Researcher: The target is a DUF86 domain-containing protein from Saccharopolyspora: MLIVAEEGTALDSIDVSAPLRAMVRYGEMALEITPADRADLDSEIDEAALAQCLIIMGDAGKALPASFREENEHIPWTDMIELRDRLRHRYWETTAGLLWREAQAIPRLLPQIRAILGSVESR

The starting antibody Fv, numbered sequentially along each chain, is: VH: EVQLEESGPELVRPGTSVKISCKASGYTFTDSIMGWVKQRPGHGFEWIGDIYAGYDRITNNEKFRGKAILTADTSSSTAYMQLSSLTSEDSAVYFCARKNLINNGLAYWGQGTSVTVSS VL: DIVLTQAAFSNPVTLGASASISCRSSKSLKQILFGNQLYWYLQKPGQSPQLLIYQASNRASGAPDRFSGSGSGTDFTLRISRVEAEDVGVYYCAQFFDSPSTFGGGTKLEIK

Computed backbone of the complex, before any changes:
Amino acid sequence: MLIVAEEGTALDSIDVSAPLRAMVRYGEMALEITPADRADLDSEIDEAALAQCLIIMGDAGKALPASFREENEHIPWTDMIELRDRLRHRYWETTAGLLWREAQAIPRLLPQIRAILGSVESR
Amino acid sequence: EVQLEESGPELVRPGTSVKISCKASGYTFTDSIMGWVKQRPGHGFEWIGDIYAGYDRITNNEKFRGKAILTADTSSSTAYMQLSSLTSEDSAVYFCARKNLINNGLAYWGQGTSVTVSS
Amino acid sequence: DIVLTQAAFSNPVTLGASASISCRSSKSLKQILFGNQLYWYLQKPGQSPQLLIYQASNRASGAPDRFSGSGSGTDFTLRISRVEAEDVGVYYCAQFFDSPSTFGGGTKLEIK
């Protein structure tokens, strides 16, 4: 049946490196933007930049094949996509506090995403 | 296996400084956050701050700003905490503890460094 | 600062019985990424703290399977089935949801 062959073919033809590199780049940018103290996230420009970084990371996760996400389930893909949806479609509910707290997950995410990227690029 | 070895006990006078070391092994030092925690009898645990050595990122509890300075030496996989202007309130056991990447918990703890400030 | 409230002592339990320890947070600890940022630690006499439960309900590597966690938002419970003598110590909840990270005051497990 076409499902197995198409998924195998689609996975083999899809460049998963580009979304992963985007996650690393924008995750690092988010760390640079996010102050260590919550109270210091007090600029609308920095809030907008941080939100966009988180949106791009979720968009990149969404662009990965479902089978690739299933092979790497230690990354919370669904949470990342949910956060992206919240920030993109409910921006009037977004506060500096929400952005700062969610950004605290980035130090957990980056090393793991880098490891996945390294594995993909070494082949 | 992850191990954190802290420097030995310190008996010091008020107004001086002390520097506690925490040597890490068994993991990639720059990929993890190292936290520092104070424990006094009757006061429980107080988080002092943490350091993400891979990005030179330090988060301090405002209560300890100016009291505790966190640094790291990536070549020796060692985290440091310097306590300054010591008073009797600084007498405590100080722990370093590593956050686990997978669960964000302080999963591995040093044995604790006792600091005693006496007149 | 987020305050975590624990009773100082558990109800005394017989060896082999079950015990429950509660932690109440002054603010919801639930996050979109990774859920509830509530952690349980045991400090046995003369030892460093040991992580038992992460993210409210997940057992940490090395924690015995008789430990379980439950709860969400502001109310959390650690359960110990079949209490053993080695479980004696002080149990702390901790939150890493907001800065500063904070700990509960600790609950001492008592065996009668």

Modeller: Every structure here is computed, so each effect on binding is a prediction rather than a measurement.

Researcher: With H: and L: marking the binder's heavy and light chains, and target residues unprefixed, is a mutant with glycine in place of H:Asp31, phenylalanine in place of H:Tyr52 and histidine in place of L:Leu33 worth keeping?

Modeller: No, predicted binding declines sharply, and no reliable pose emerges. L:Leu33 originally nestles among Asp79, Met80, Leu83, Glu102 and Ala105, a partly hydrophobic site that may not suit polar histidine. H:Asp31 on Pro111 and H:Tyr52 on Pro107 change too, so the cause is uncertain.

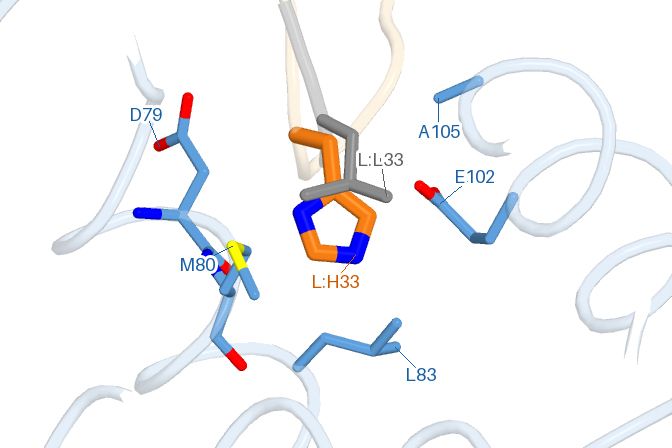
Histidine (orange) in place of L:Leu33 (gray), with target residues including Met80 and Leu83 (blue). Throughout, dashed lines are the polar contacts of just the one model drawn; the text follows the consensus of the predictions, so the two can differ.

Researcher: Does binding survive valine in place of L:Leu29?

Modeller: Yes, it is predicted to improve, making this mutant the reference, the design we build on. Neither side chain steadily touches the target. L:Lys27 no longer lies near Arg38 and Arg101, so the swap may indirectly ease repulsion between positive charges.

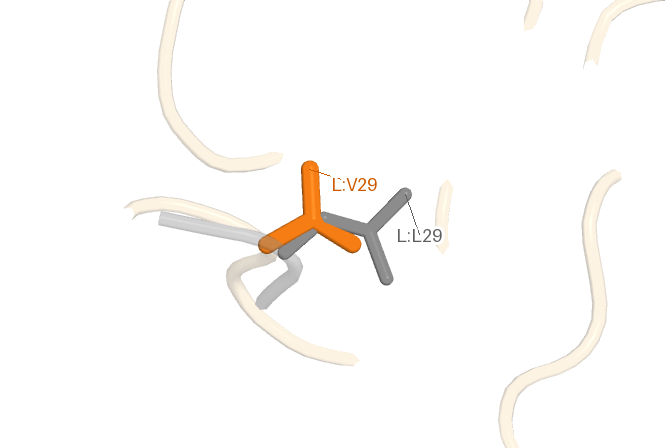
Valine in place of L:Leu29, with no target residue close enough to draw.

Researcher: Tell me whether glutamate in place of H:Ile33 binds better or worse than the reference.

Modeller: Worse, by prediction. Isoleucine rests against the nonpolar ring of Pro107, whereas glutamate finds no steady partner. H:Tyr52 gains a hydrogen bond to the Pro107 backbone, but H:Ile102 loses its backbone bond to Arg108, and L:Asp98 its salt bridge with Arg38.

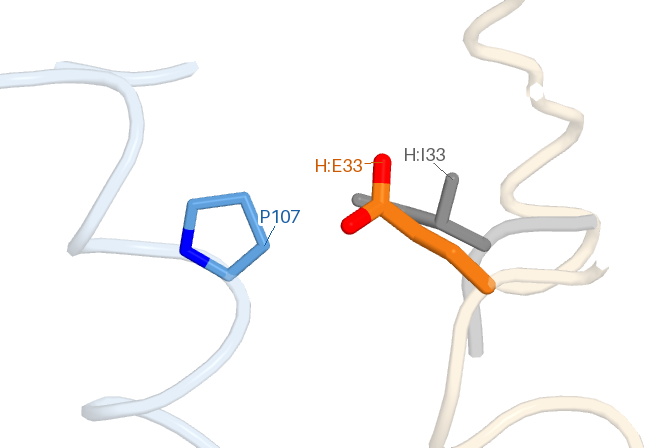
Glutamate in place of H:Ile33, beside Pro107.

Researcher: What happens when that glutamate comes with tyrosine in place of L:Phe97 and threonine in place of L:Asp98?

Modeller: Binding is expected to deteriorate. Tyrosine keeps the contact with Arg101 and adds a hydrogen bond, but neutral threonine gives up salt bridges with Arg38 and Arg101 and merely grazes Trp100. Glutamate again forfeits Pro107.

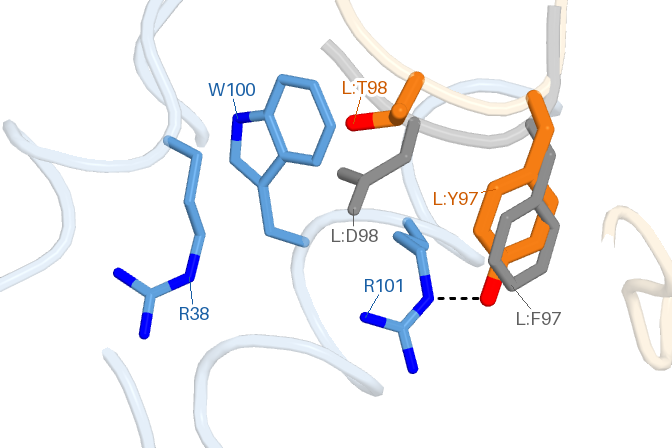
Tyrosine in place of L:Phe97 and threonine in place of L:Asp98, with Arg38, Trp100 and Arg101.

Researcher: Would tryptophan in place of H:Leu101 be worth adopting?

Modeller: Not especially; computed binding barely changes, so leucine stays. Tryptophan trades contact with Pro111 for Gln112 and makes backbone hydrogen bonds with Arg108 and Gln112, apparently an even exchange.

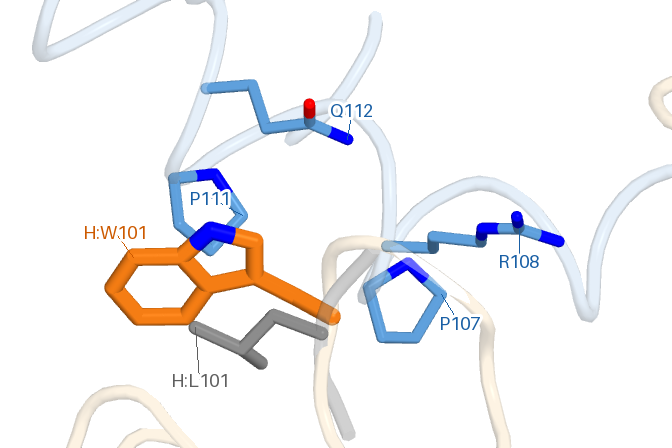
Tryptophan in place of H:Leu101, with Arg108, Pro111 and Gln112.

Researcher: Does binding stay intact with arginine in place of L:Ile32, histidine in place of L:Leu33 and asparagine in place of L:Phe34?

Modeller: No, modelled binding weakens greatly, leaving the pose uncertain. The original trio covers Pro76, Met80, Leu83, Ala105 and Leu109, a nonpolar surface that polar replacements probably match poorly.

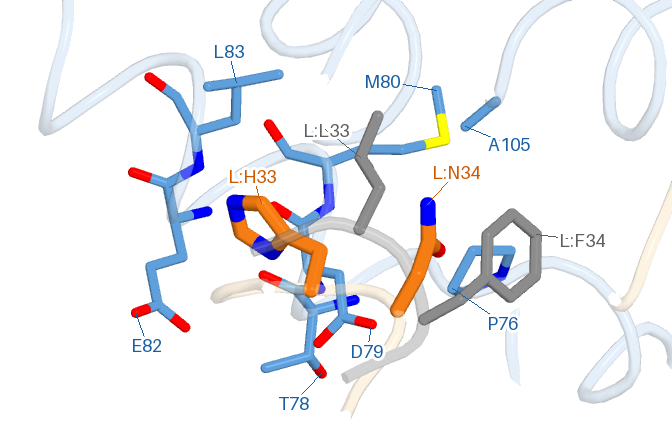
Histidine in place of L:Leu33 and asparagine in place of L:Phe34, overlaid on the reference pose near Pro76, Met80 and Leu83.

Researcher: Is binding better or worse with methionine in place of H:Ile33, aspartate in place of H:Asn103 and arginine in place of L:Leu33?

Modeller: Far worse in the prediction, with no dependable pose. In the reference, H:Ile33 touches Pro107 and H:Asn103 only brushes Arg108. Burying a charge in leucine's site by Met80 and Leu83 is a plausible cause, though not isolated.

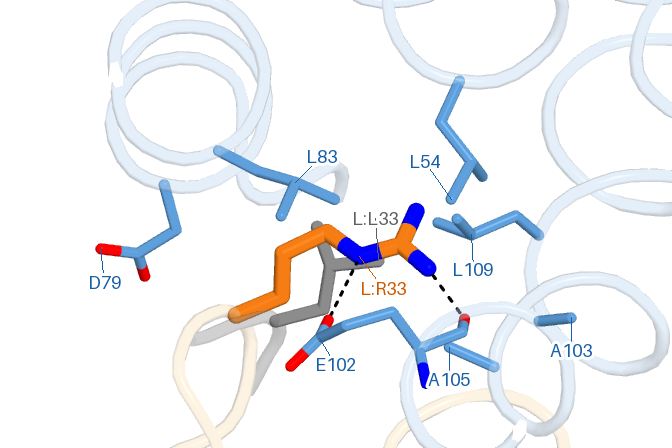
Arginine in place of L:Leu33, with Asp79, Leu83 and Glu102.

Researcher: What happens with aspartate in place of H:Tyr55, threonine in place of L:Ile32 and histidine in place of L:Phe34?

Modeller: Predicted binding deteriorates steeply, and the binder cannot be placed reliably. H:Tyr55 normally meets Leu31 and Arg114, L:Ile32 meets Leu83, and L:Phe34 meets Pro76 and Leu109. Shedding hydrophobic surface at both patches may be the cost.

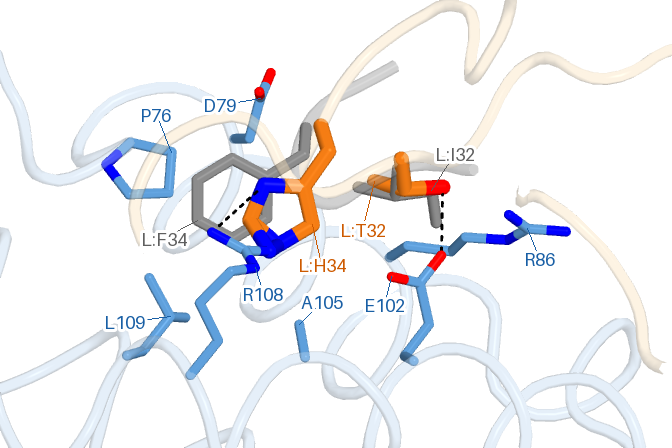
Threonine in place of L:Ile32 and histidine in place of L:Phe34, with Pro76, Glu102 and Leu109.

Researcher: Would histidine in place of H:Tyr52, leucine in place of L:Gln31 and tyrosine in place of L:Phe34 be worth keeping?

Modeller: Yes, predicted binding improves, and all three enter the reference. Histidine still rests on Pro107, while tyrosine keeps an aromatic ring against Pro76, Ala105 and Arg108. Leucine drops a hydrogen bond to the Arg101 backbone but lies along Arg101 and Glu102. Elsewhere, H:Tyr55 gains Pro107 and Leu110 as H:Ile33 leaves Pro107. No single swap can take the credit.

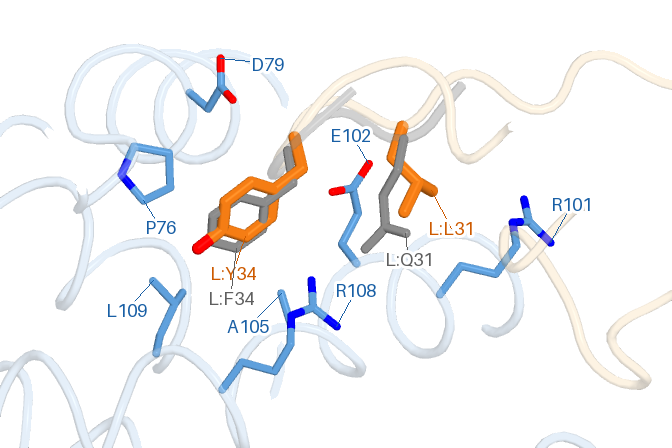
Leucine in place of L:Gln31 and tyrosine in place of L:Phe34, with Pro76, Arg101 and Glu102.

Researcher: Does binding survive glutamate in place of H:Ile33, tyrosine in place of H:Ile102 and proline in place of L:Ser99?

Modeller: Yes, and the model shows it improving, so this becomes the reference. Tyrosine's larger ring settles against His74 and Gln112, which H:Ile102 only grazes, and proline retains Trp100. Glutamate still lacks a partner, but may cost less now that H:Ile33 has already left Pro107.

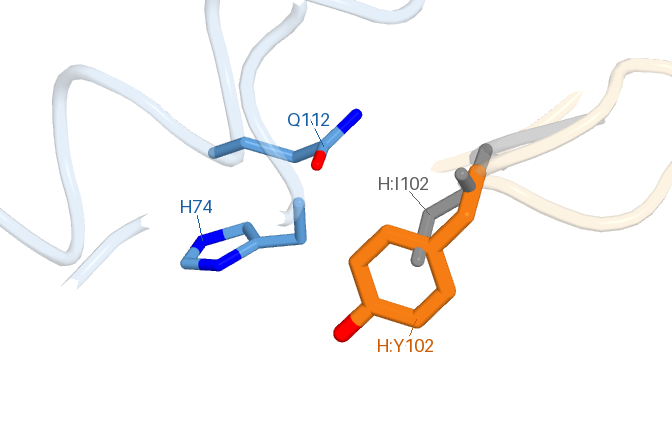
Tyrosine in place of H:Ile102, with His74 and Gln112.

Researcher: Tell me whether tyrosine in place of H:Asn100 leaves binding better or worse.

Modeller: Neither; predicted binding looks about equal, and the reference stands. Both residues only skim Arg108. H:Glu33 gains a salt bridge with Arg108, perhaps offset by lost packing of H:Asn104 against Arg108 and L:Leu33 against Glu102.

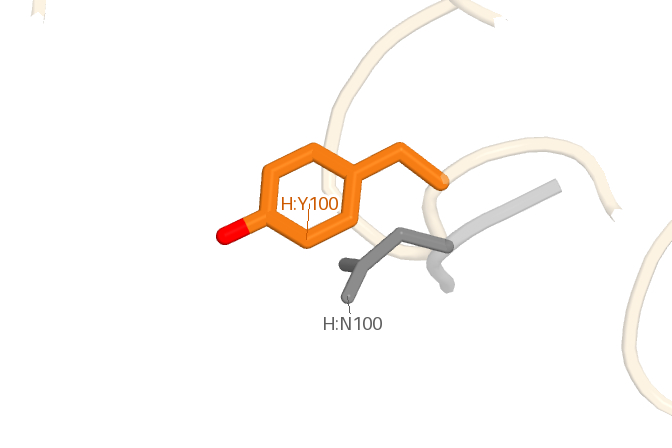
Tyrosine in place of H:Asn100, with no target residue near enough to show.

Researcher: What happens with histidine in place of L:Leu33, tyrosine in place of L:Asp98 and tryptophan in place of L:Pro99?

Modeller: Expected binding falls heavily, with no trustworthy pose. The swaps disturb leucine's site by Met80 and Leu83, remove the charge pairing with Arg38 and add bulk beside Trp100. Any of these could contribute.

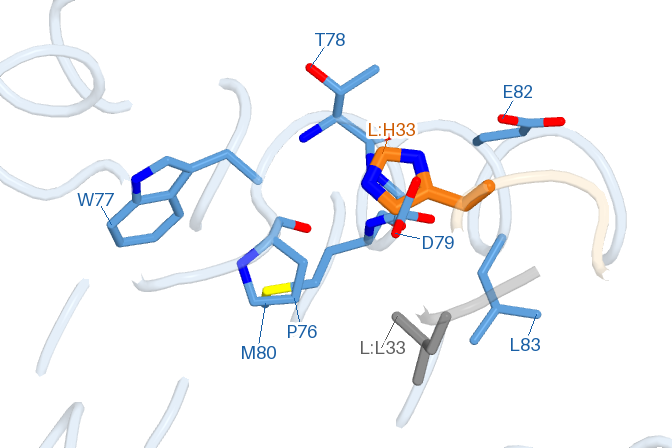
Histidine in place of L:Leu33, overlaid on the reference pose near Asp79, Met80 and Leu83.

Researcher: Are arginine in place of H:Thr59, serine in place of H:Asn100 and valine in place of L:Pro99 worth adopting?

Modeller: Yes, computed binding improves, and all three carry forward. Unlike threonine, the long arginine reaches Gln104 for a hydrogen bond, despite nearing the positive Arg108. Serine scarcely meets Arg108, valine keeps Trp100, and H:Glu33 forms a salt bridge with Arg108. That bridge also appears with H:Tyr100 without a net gain, so it may not be the whole explanation.

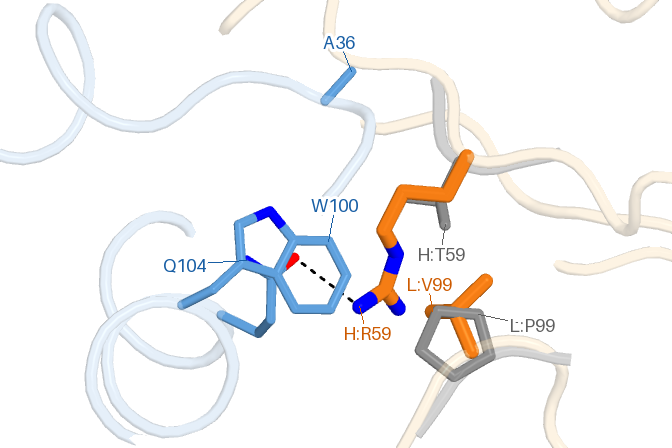
Arginine in place of H:Thr59 and valine in place of L:Pro99, with Ala36, Trp100 and Gln104.

Researcher: Does binding withstand serine in place of H:Tyr55, leucine in place of H:Tyr102 and tryptophan in place of L:Tyr34?

Modeller: No, it is predicted to weaken greatly. Small serine cannot cover Leu31, Pro107 and Leu110 as tyrosine does, and H:Arg57 also loses Leu31. Leucine keeps His74 but drops Gln112. Tryptophan's added contacts with Arg108 and Leu109 apparently do not compensate.

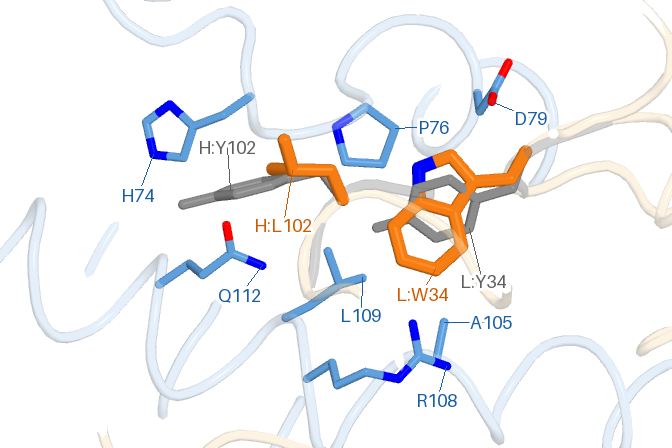
Leucine in place of H:Tyr102 and tryptophan in place of L:Tyr34, with His74, Pro76 and Gln112.

Researcher: Is binding better or worse with leucine in place of H:Tyr55 and tryptophan in place of both L:Tyr34 and L:Phe97?

Modeller: Much worse, as modelled. Leucine holds Leu31 but misses Pro107 and Leu110, and H:His52 loses its hydrogen bond to the Pro107 backbone. L:Trp97 keeps Arg101, and L:Trp34 again adds Arg108 and Leu109. Losing H:Tyr55 could explain both this mutant and the previous one, but they also share L:Trp34.

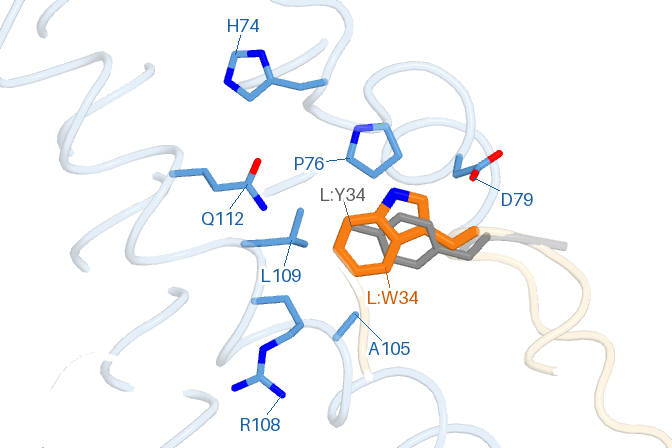
Tryptophan in place of L:Tyr34, with Pro76, Arg108 and Leu109.

Researcher: What happens with tyrosine in place of H:Asp31, asparagine in place of L:Leu31 and tyrosine in place of L:Leu33?

Modeller: Predicted binding deteriorates severely, without a credible pose. Tyrosine may fit poorly in leucine's site among Asp79, Met80 and Leu83, though the other swaps also put contacts with Pro111, Arg101 and Glu102 at risk.

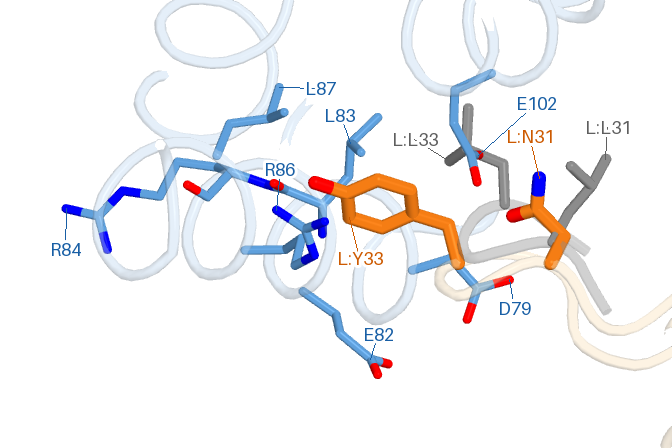
Asparagine in place of L:Leu31 and tyrosine in place of L:Leu33, overlaid on the reference pose near Asp79, Leu83 and Glu102.

Researcher: Which design is best overall?

Modeller: The reference carrying H:Glu33, H:His52, H:Arg59, H:Ser100, H:Tyr102, L:Val29, L:Leu31, L:Tyr34 and L:Val99. It has a confidently modelled interface and is predicted to bind far better than the start: VH: EVQLEESGPELVRPGTSVKISCKASGYTFTDSEMGWVKQRPGHGFEWIGDIHAGYDRIRNNEKFRGKAILTADTSSSTAYMQLSSLTSEDSAVYFCARKSLYNNGLAYWGQGTSVTVSS VL: DIVLTQAAFSNPVTLGASASISCRSSKSVKLILYGNQLYWYLQKPGQSPQLLIYQASNRASGAPDRFSGSGSGTDFTLRISRVEAEDVGVYYCAQFFDVPSTFGGGTKLEIK

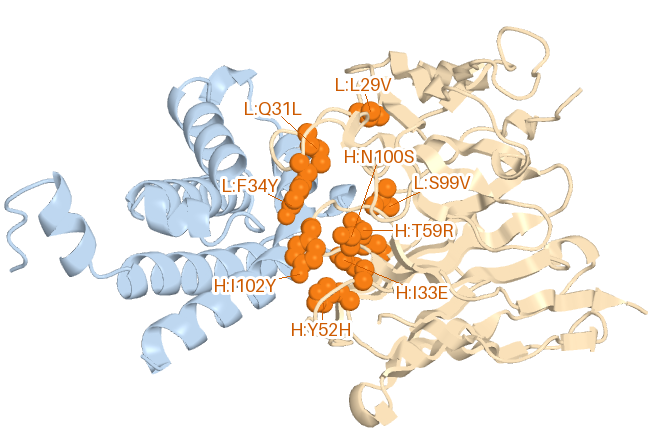
The final complex, with the target pale blue, the binder pale orange and changed side chains as orange spheres.

Researcher: What does this target want from a binder?

Modeller: The predictions favor aliphatic L:Ile32 and L:Leu33 around Leu83, with phenylalanine or tyrosine at L:34 against Pro76 and Ala105. They also favor aromatic rings on the heavy chain: H:52 on Pro107, H:Tyr55 across Leu31, Pro107 and Leu110, and H:Tyr102 against His74 and Gln112. Around these, the best design pairs H:Glu33 with Arg108, L:Asp98 with Arg101, H:Arg65 with Asp37 and H:Arg59 with Gln104.

They argue against polar or bulky replacements at L:32 and L:33, smaller residues at H:55 and possibly tryptophan at L:34, although that evidence comes entirely from combined swaps. They also suggest keeping L:Lys27 away from the target's arginines, and not trading a nonpolar contact for a charge that has no partner.